The starting design was a 66-residue helical minibinder with no dependable predicted position on its target, a ribosomal subunit interface protein from unclassified Betaproteobacteria. All structures and binding effects here were computed, and none was measured.

Target sequence: MDLPLQITWRGIARSEGLEAAIREKAAKLQQLYERIVRCKVVVELAGRHKNQGNPYVVRVELKLPGSDITASGEHSEDVRVALRDAFEAARRRLQDFARGQRDAA

Starting binder: SRRERRQREILDELRRALRRARSEEEAREVLRRFAARVIDAGIPYSAMDEAFREFRERRAAAASSQ

Each round mutated the template, meaning the best design so far, and was compared with it.

Round one tried Leu31Tyr in the binder's second helix, where the leucine had no assignable contacts. The variant was predicted to bind less avidly than the template. Its placement remained uncertain, leaving no contacts to explain the drop.

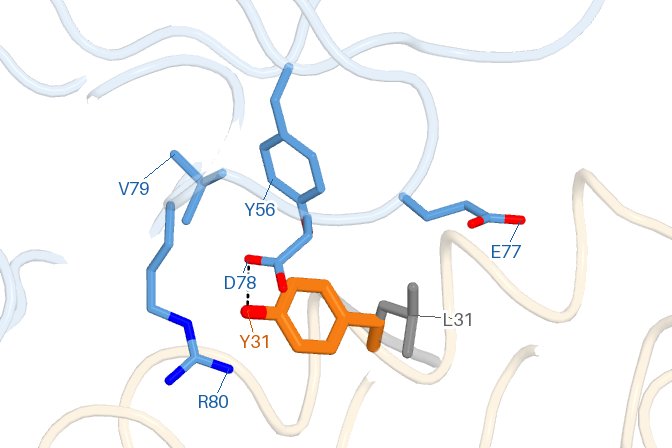
Leu31Tyr near target Tyr56 and Glu77 to Arg80, with the old binder laid onto the new pose (old side chain gray, new orange, target blue). The close-ups each come from a single predicted structure, whose polar contacts are dashed; a bond that most other predictions lack is treated as absent in the text.

Next, Leu31His/Ile43Tyr changed the same leucine and a loop isoleucine, neither with known partners. Introducing the pair lowered predicted affinity. Again no reliable pose emerged, and the template stayed.

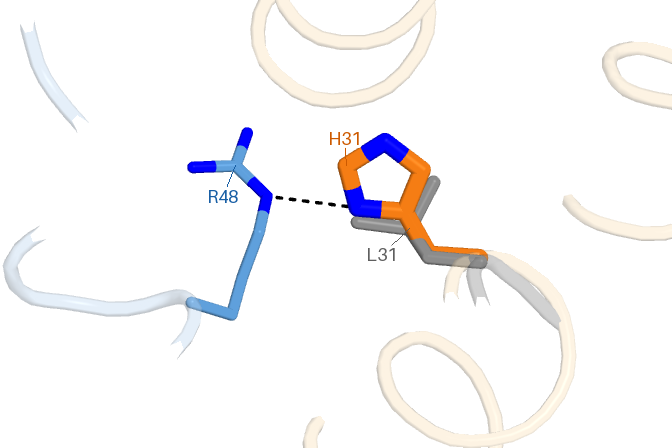
Leu31His near target Arg48, with the old binder laid onto the new pose.

Arg32Val replaced a long, charged side chain in helix 2, also without defined contacts. It was predicted to improve binding greatly, and the variant became the template. The binder now had a credible pose, with Val32 resting on target Ala20, Arg23 and Glu24. A compact hydrophobic group presumably fitted over the alanine and its neighbours' aliphatic stems, whereas arginine would have been bulky and repelled by target Arg23.

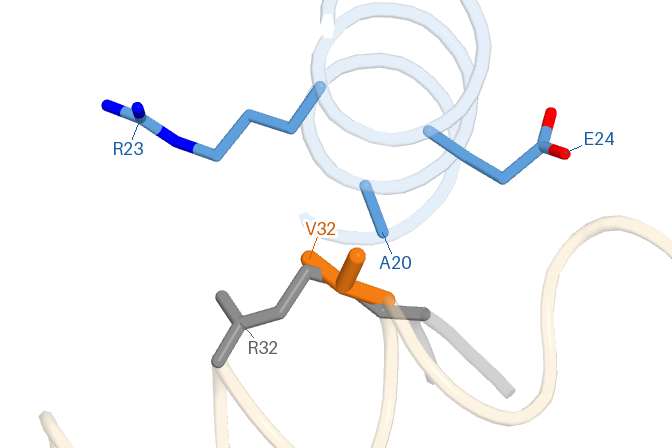
Arg32Val with target Ala20, Arg23 and Glu24.

Leu31Val/Phe52Thr shrank residues in helices 2 and 3 that both leaned on target Glu16. The model estimated that this sharply diminished binding. The pose became unreliable, perhaps from lost hydrophobic cover around the glutamate, though neither mutation could be blamed individually.

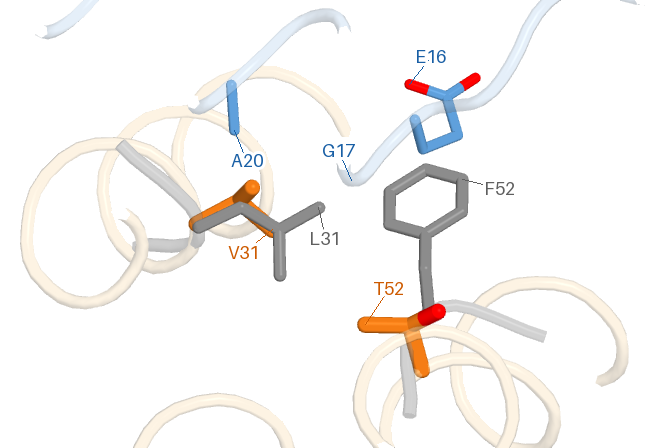
Leu31Val/Phe52Thr laid onto the earlier pose, with target Glu16, Gly17 and Ala20.

Phe52Ile then changed just the ring lying against target Glu16. In the prediction, it seemed to hurt. Isoleucine still touched Glu16, and binder Arg56 gained a salt bridge to it, so the contacts offered no clear explanation. A flat ring may cover that side chain better than a branched group does.

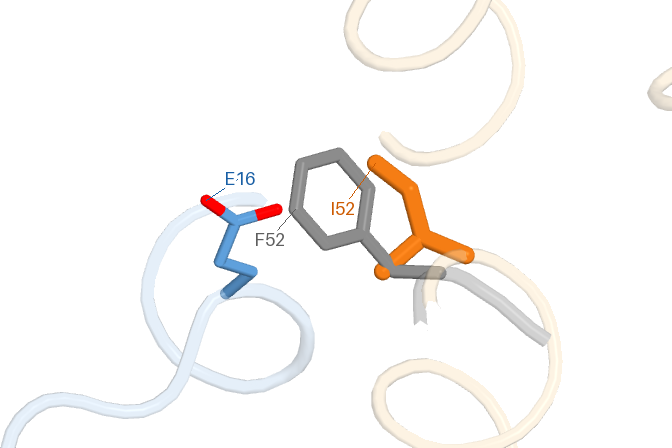
Phe52Ile with target Glu16.

Glu29Arg/Arg53Ala altered positions in helices 2 and 3 that had no consistent contact with the target. This variant was predicted to bind more avidly, and both mutations were carried forward. Neither new residue engaged the target steadily either. The benefit may have been indirect, through charge distribution or helix stability, and could not be assigned to one of them.

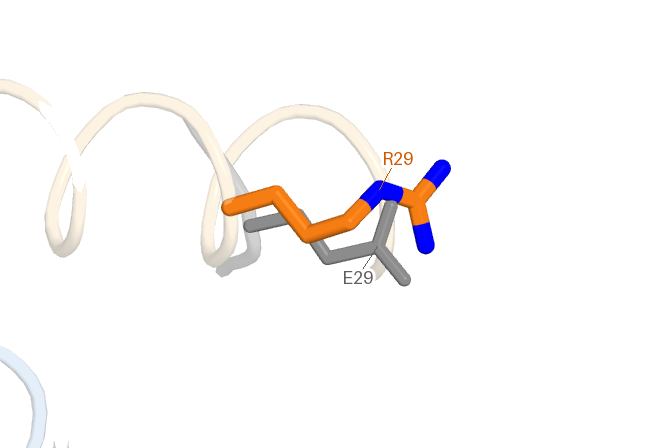
Glu29Arg, with no target residue near enough to draw.

Ala35Val enlarged a helix 2 residue that sat against target Ala20 and Ala21. Introducing it lowered computed affinity. Valine additionally reached target Glu24, but binder Ile43 lost its backbone hydrogen bond to target Arg80, and binder Tyr45 came off target Val79. The extra bulk probably wedged a closely fitting surface apart.

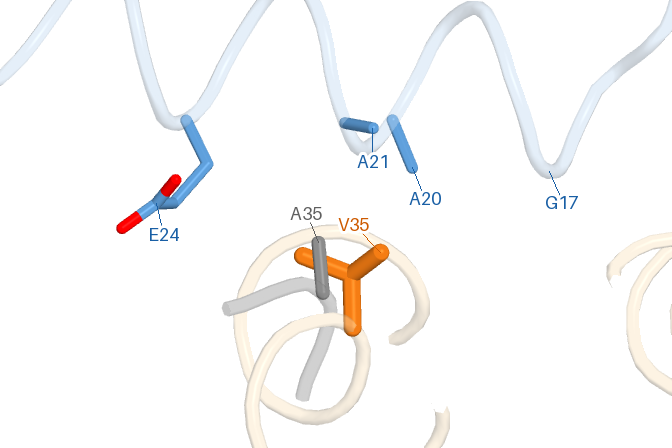
Ala35Val with target Gly17, Ala20, Ala21 and Glu24.

Arg28Asp/Leu31Asn came next, both in helix 2. The arginine had formed a salt bridge with target Glu16 while lying near the like-charged target Arg14, and the leucine had touched target Glu16 and Ala20. The pair severely impaired modelled binding, and no trustworthy pose remained. An acid facing Glu16, a polar group in a hydrophobic spot, or both could have been responsible.

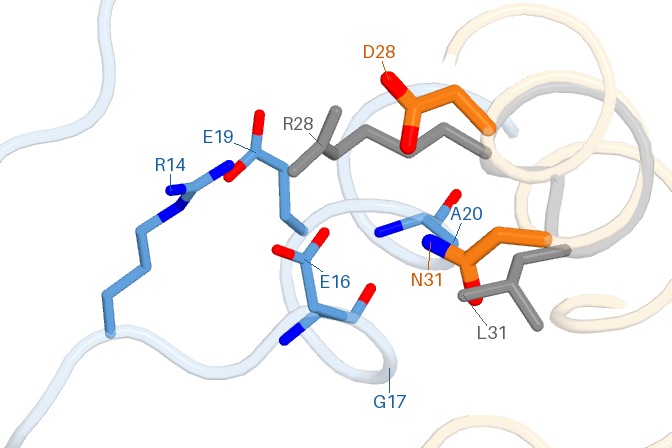
Arg28Asp/Leu31Asn laid onto the earlier pose, with target Arg14, Glu16, Gly17, Glu19 and Ala20.

Tyr45Ala/Asp49Ala trimmed helix 3. The tyrosine had nestled against target Ser15, Leu18 and Val79, while the aspartate hydrogen-bonded to target Ser15 and the backbone of Glu16 and Gly17. The model estimated a large loss of binding. The binder no longer docked convincingly, plausibly because hydrophobic and polar anchoring had been removed together.

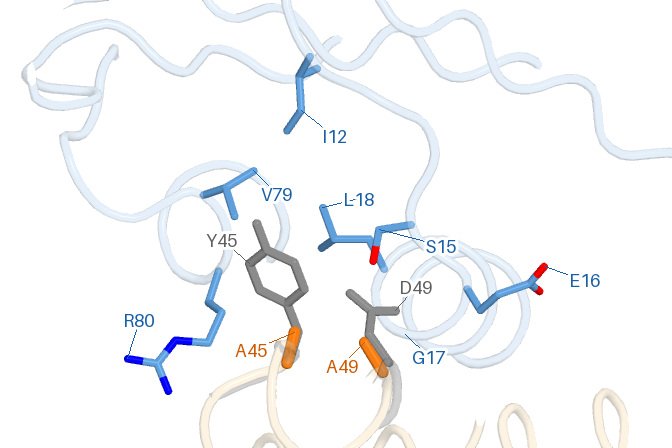
Tyr45Ala/Asp49Ala laid onto the earlier pose, with target residues including Ser15 to Leu18, Val79 and Arg80.

Arg28Gln neutralized the arginine that paired with target Glu16 near target Arg14. It seemed to hurt predicted binding badly. Glutamine only grazed Glu16, and the binder's own Glu24 now lay close to that acid. Trading attraction for repulsion may have been too costly for this template.

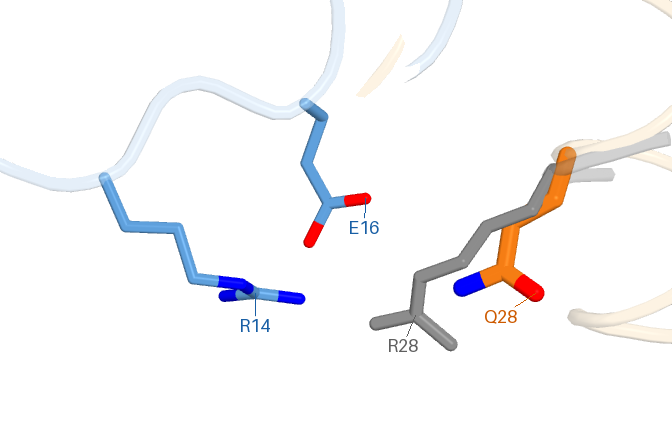
Arg28Gln with target Arg14 and Glu16.

Ile39Asp put an acid in helix 2 where isoleucine had rested on target Arg80. The variant was expected to bind more avidly and became the template. Asp39 formed salt bridges with target Lys25 and Arg80, suggesting that this basic patch suited a complementary charge better than a hydrophobic contact.

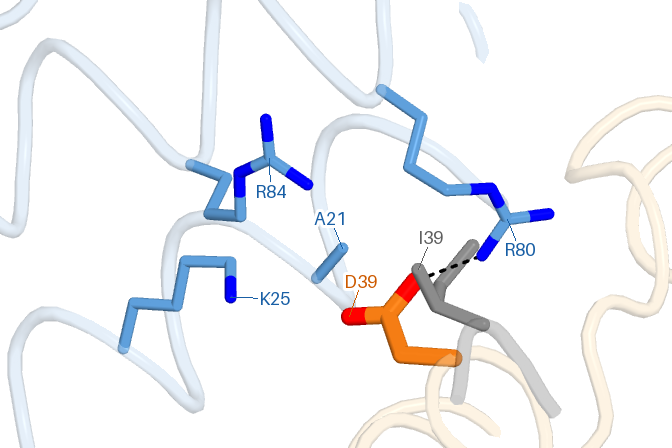
Ile39Asp with target Ala21, Lys25, Arg80 and Arg84.

Leu31Ile/Gly42Lys changed the leucine against target Glu16 and a loop glycine that just brushed target Arg80. Introducing them lowered modelled affinity. Ile31 touched target Glu16 and Ala20, and Lys42 still hardly met Arg80, so the contacts explained little. Lost glycine flexibility, added positive charge near Arg80 or isoleucine's branching might each have contributed.

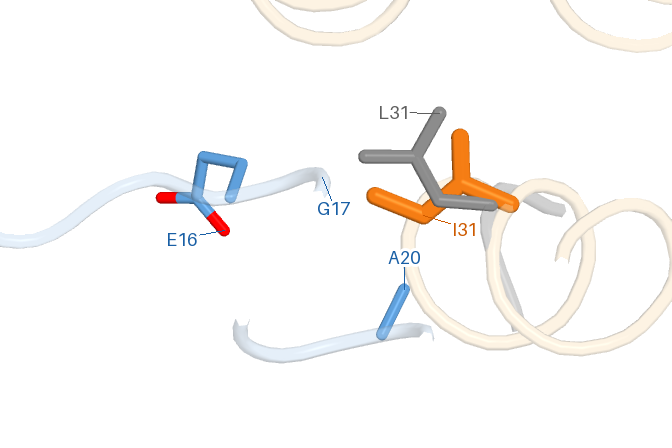
Leu31Ile with target Glu16, Gly17 and Ala20.

Ala36Pro replaced a helix 2 residue in only glancing contact with target Glu24. It made no real difference to predicted binding, and was not kept. Proline settled against Glu24, which may have offset its usual cost in a helix.

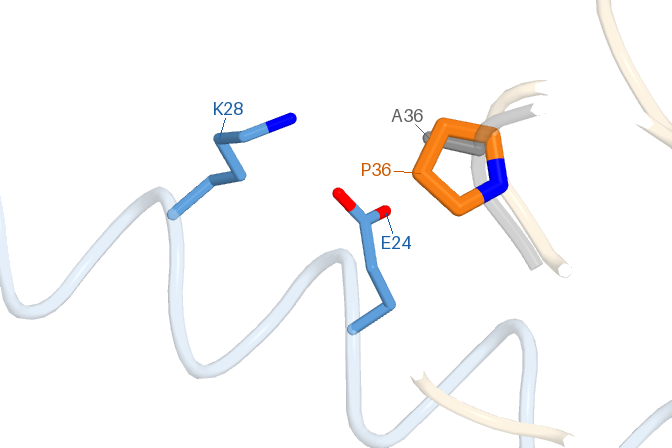
Ala36Pro with target Glu24 and Lys28.

Phe52Tyr added a hydroxyl to the ring on target Glu16. The model estimated essentially unchanged binding, so phenylalanine stayed. Tyrosine made the same contact, which, alongside the isoleucine result, suggested that the aromatic ring was what mattered.

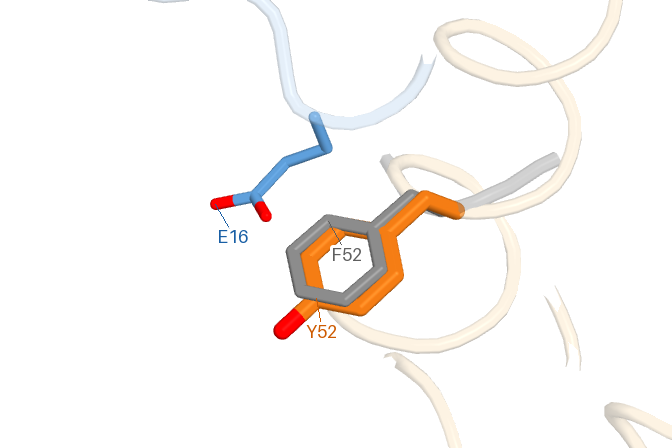
Phe52Tyr with target Glu16.

Pro44Leu changed the loop residue just before helix 3, which had scarcely reached target Arg80. Computationally, it seemed to hurt a great deal. The pose became uncertain, something so slight a contact could hardly explain. Proline's rigidity may have been positioning its neighbours, Ile43 and Tyr45.

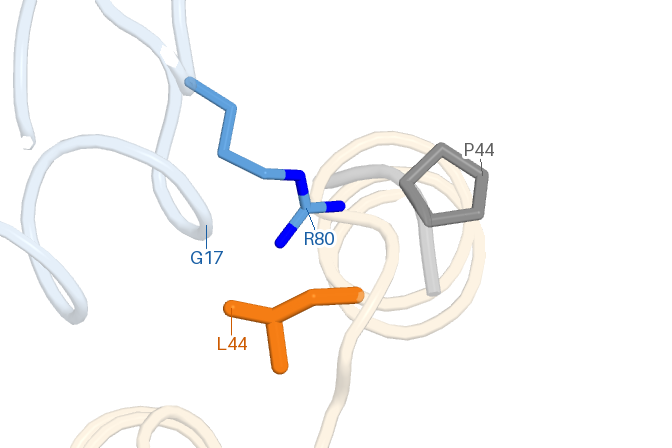
Pro44Leu laid onto the earlier pose, with target Gly17 and Arg80.

Asp49Arg reversed the charge of the residue hydrogen-bonded to target Ser15 and the Glu16 and Gly17 backbone. The variant was predicted to bind far less avidly. It had no dependable pose. Backbone NH groups at the start of a helix favor a short hydrogen-bond acceptor, and arginine is a long donor.

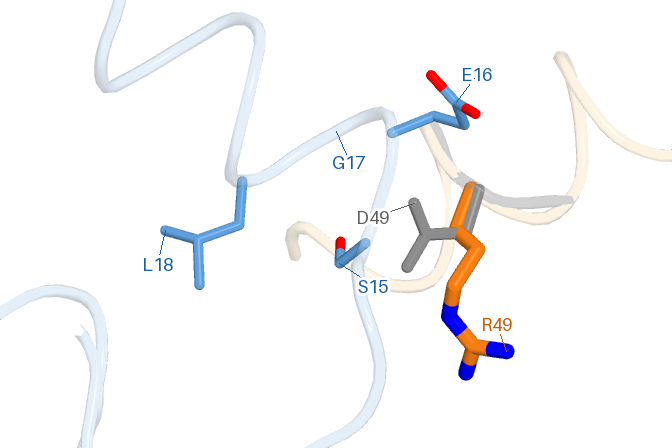
Asp49Arg laid onto the earlier pose, with target Ser15 to Leu18.

Arg28Gln was then tried on the template containing Asp39, where the arginine lay against target Glu16 and salt-bridged it, still near target Arg14. Introducing it kept predicted affinity about level, and the template stayed. Glutamine now hydrogen-bonded to Glu16, although binder Glu24 again approached that acid. The Asp39 salt bridges may have steadied the complex enough to make the arginine dispensable.

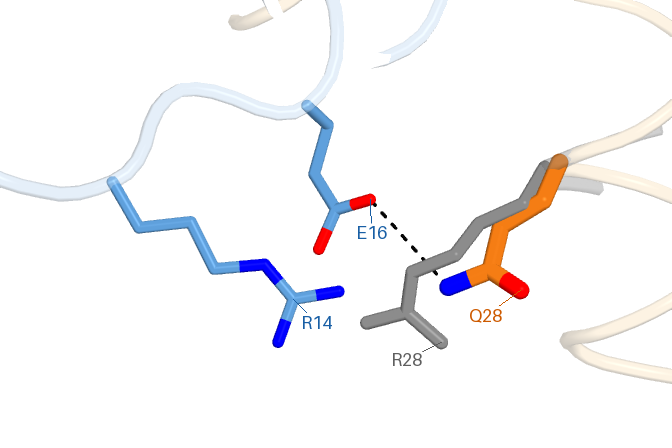
Arg28Gln with target Arg14 and Glu16.

Arg28Met swapped the same salt-bridging arginine for a hydrophobic chain. It left computed binding much as it was, and was not adopted. Methionine spread across target Glu16, Glu19, Ala20 and Arg23, and binder Leu31 reached target Ala20, while binder Asp49 came near the like-charged Glu16. Broader packing apparently made up for the lost ion pair.

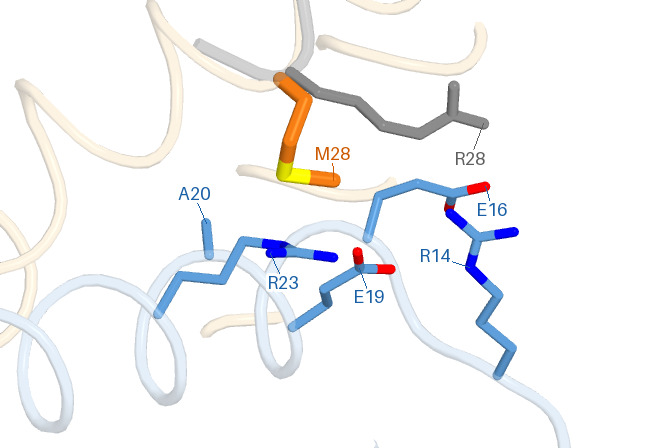
Arg28Met with target Arg14, Glu16, Glu19, Ala20 and Arg23.

Asp49Asn kept the shape but removed the charge of the residue bonded to target Ser15 and the Glu16 and Gly17 backbone. The model estimated that binding fell steeply. The binder again lost its defined placement. With even this close analogue falling short, the site seemed to need the carboxylate itself, whose negative charge suits the positive end of a helix dipole.

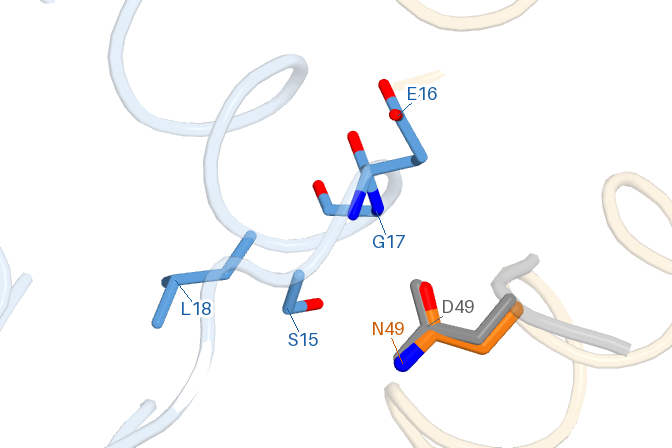
Asp49Asn laid onto the earlier pose, with target Ser15 to Leu18.

The best design overall carried Glu29Arg/Arg32Val/Ile39Asp/Arg53Ala. It had a confidently modelled interface and was predicted to bind far better than the start.

Final binder: SRRERRQREILDELRRALRRARSEEEARRVLVRFAARVDDAGIPYSAMDEAFAEFRERRAAAASSQ

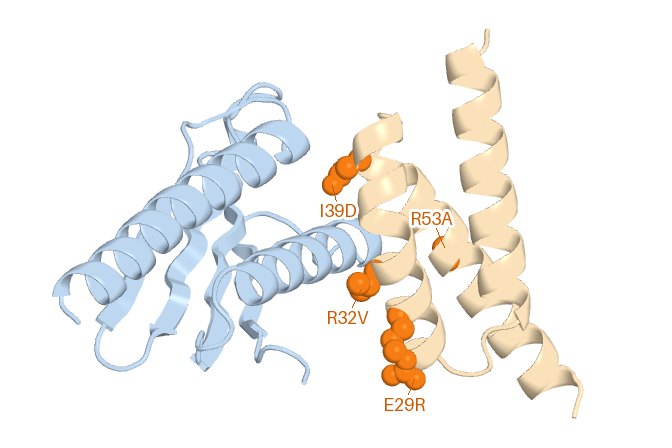
The whole final complex, with the target pale blue, the binder pale orange and side chains that differ from the start as orange spheres.

The predictions favored a binder that covered the target helix from Glu16 to Lys25 and reached Val79 and Arg80, with an acid at each end of that stretch. Binder Asp49 capped the helix start beside target Ser15, and Asp39 paired with target Lys25 and Arg80. Between them, compact hydrophobic residues did best: valine at binder position 32 and alanine, rather than valine, at 35. Binder Tyr45 lay across target Gly17, Leu18, Ala21, Val79 and Arg80, with Met48 also on Gly17 and the Ile43 backbone bonded to Arg80, though none of these three was mutated alone.

Around target Glu16, the predictions favored an aromatic ring at binder position 52, accompanied by Leu31 and salt bridges from Arg28 and Arg56. Position 28 accepted glutamine or methionine in the Asp39 template, but glutamine was costly before it. No variant replacing Leu31 did well, although most carried a second mutation. The clearest things to avoid were arginine at 32, extra bulk at 35, exchanging Pro44 for leucine, and giving up the carboxylate at 49.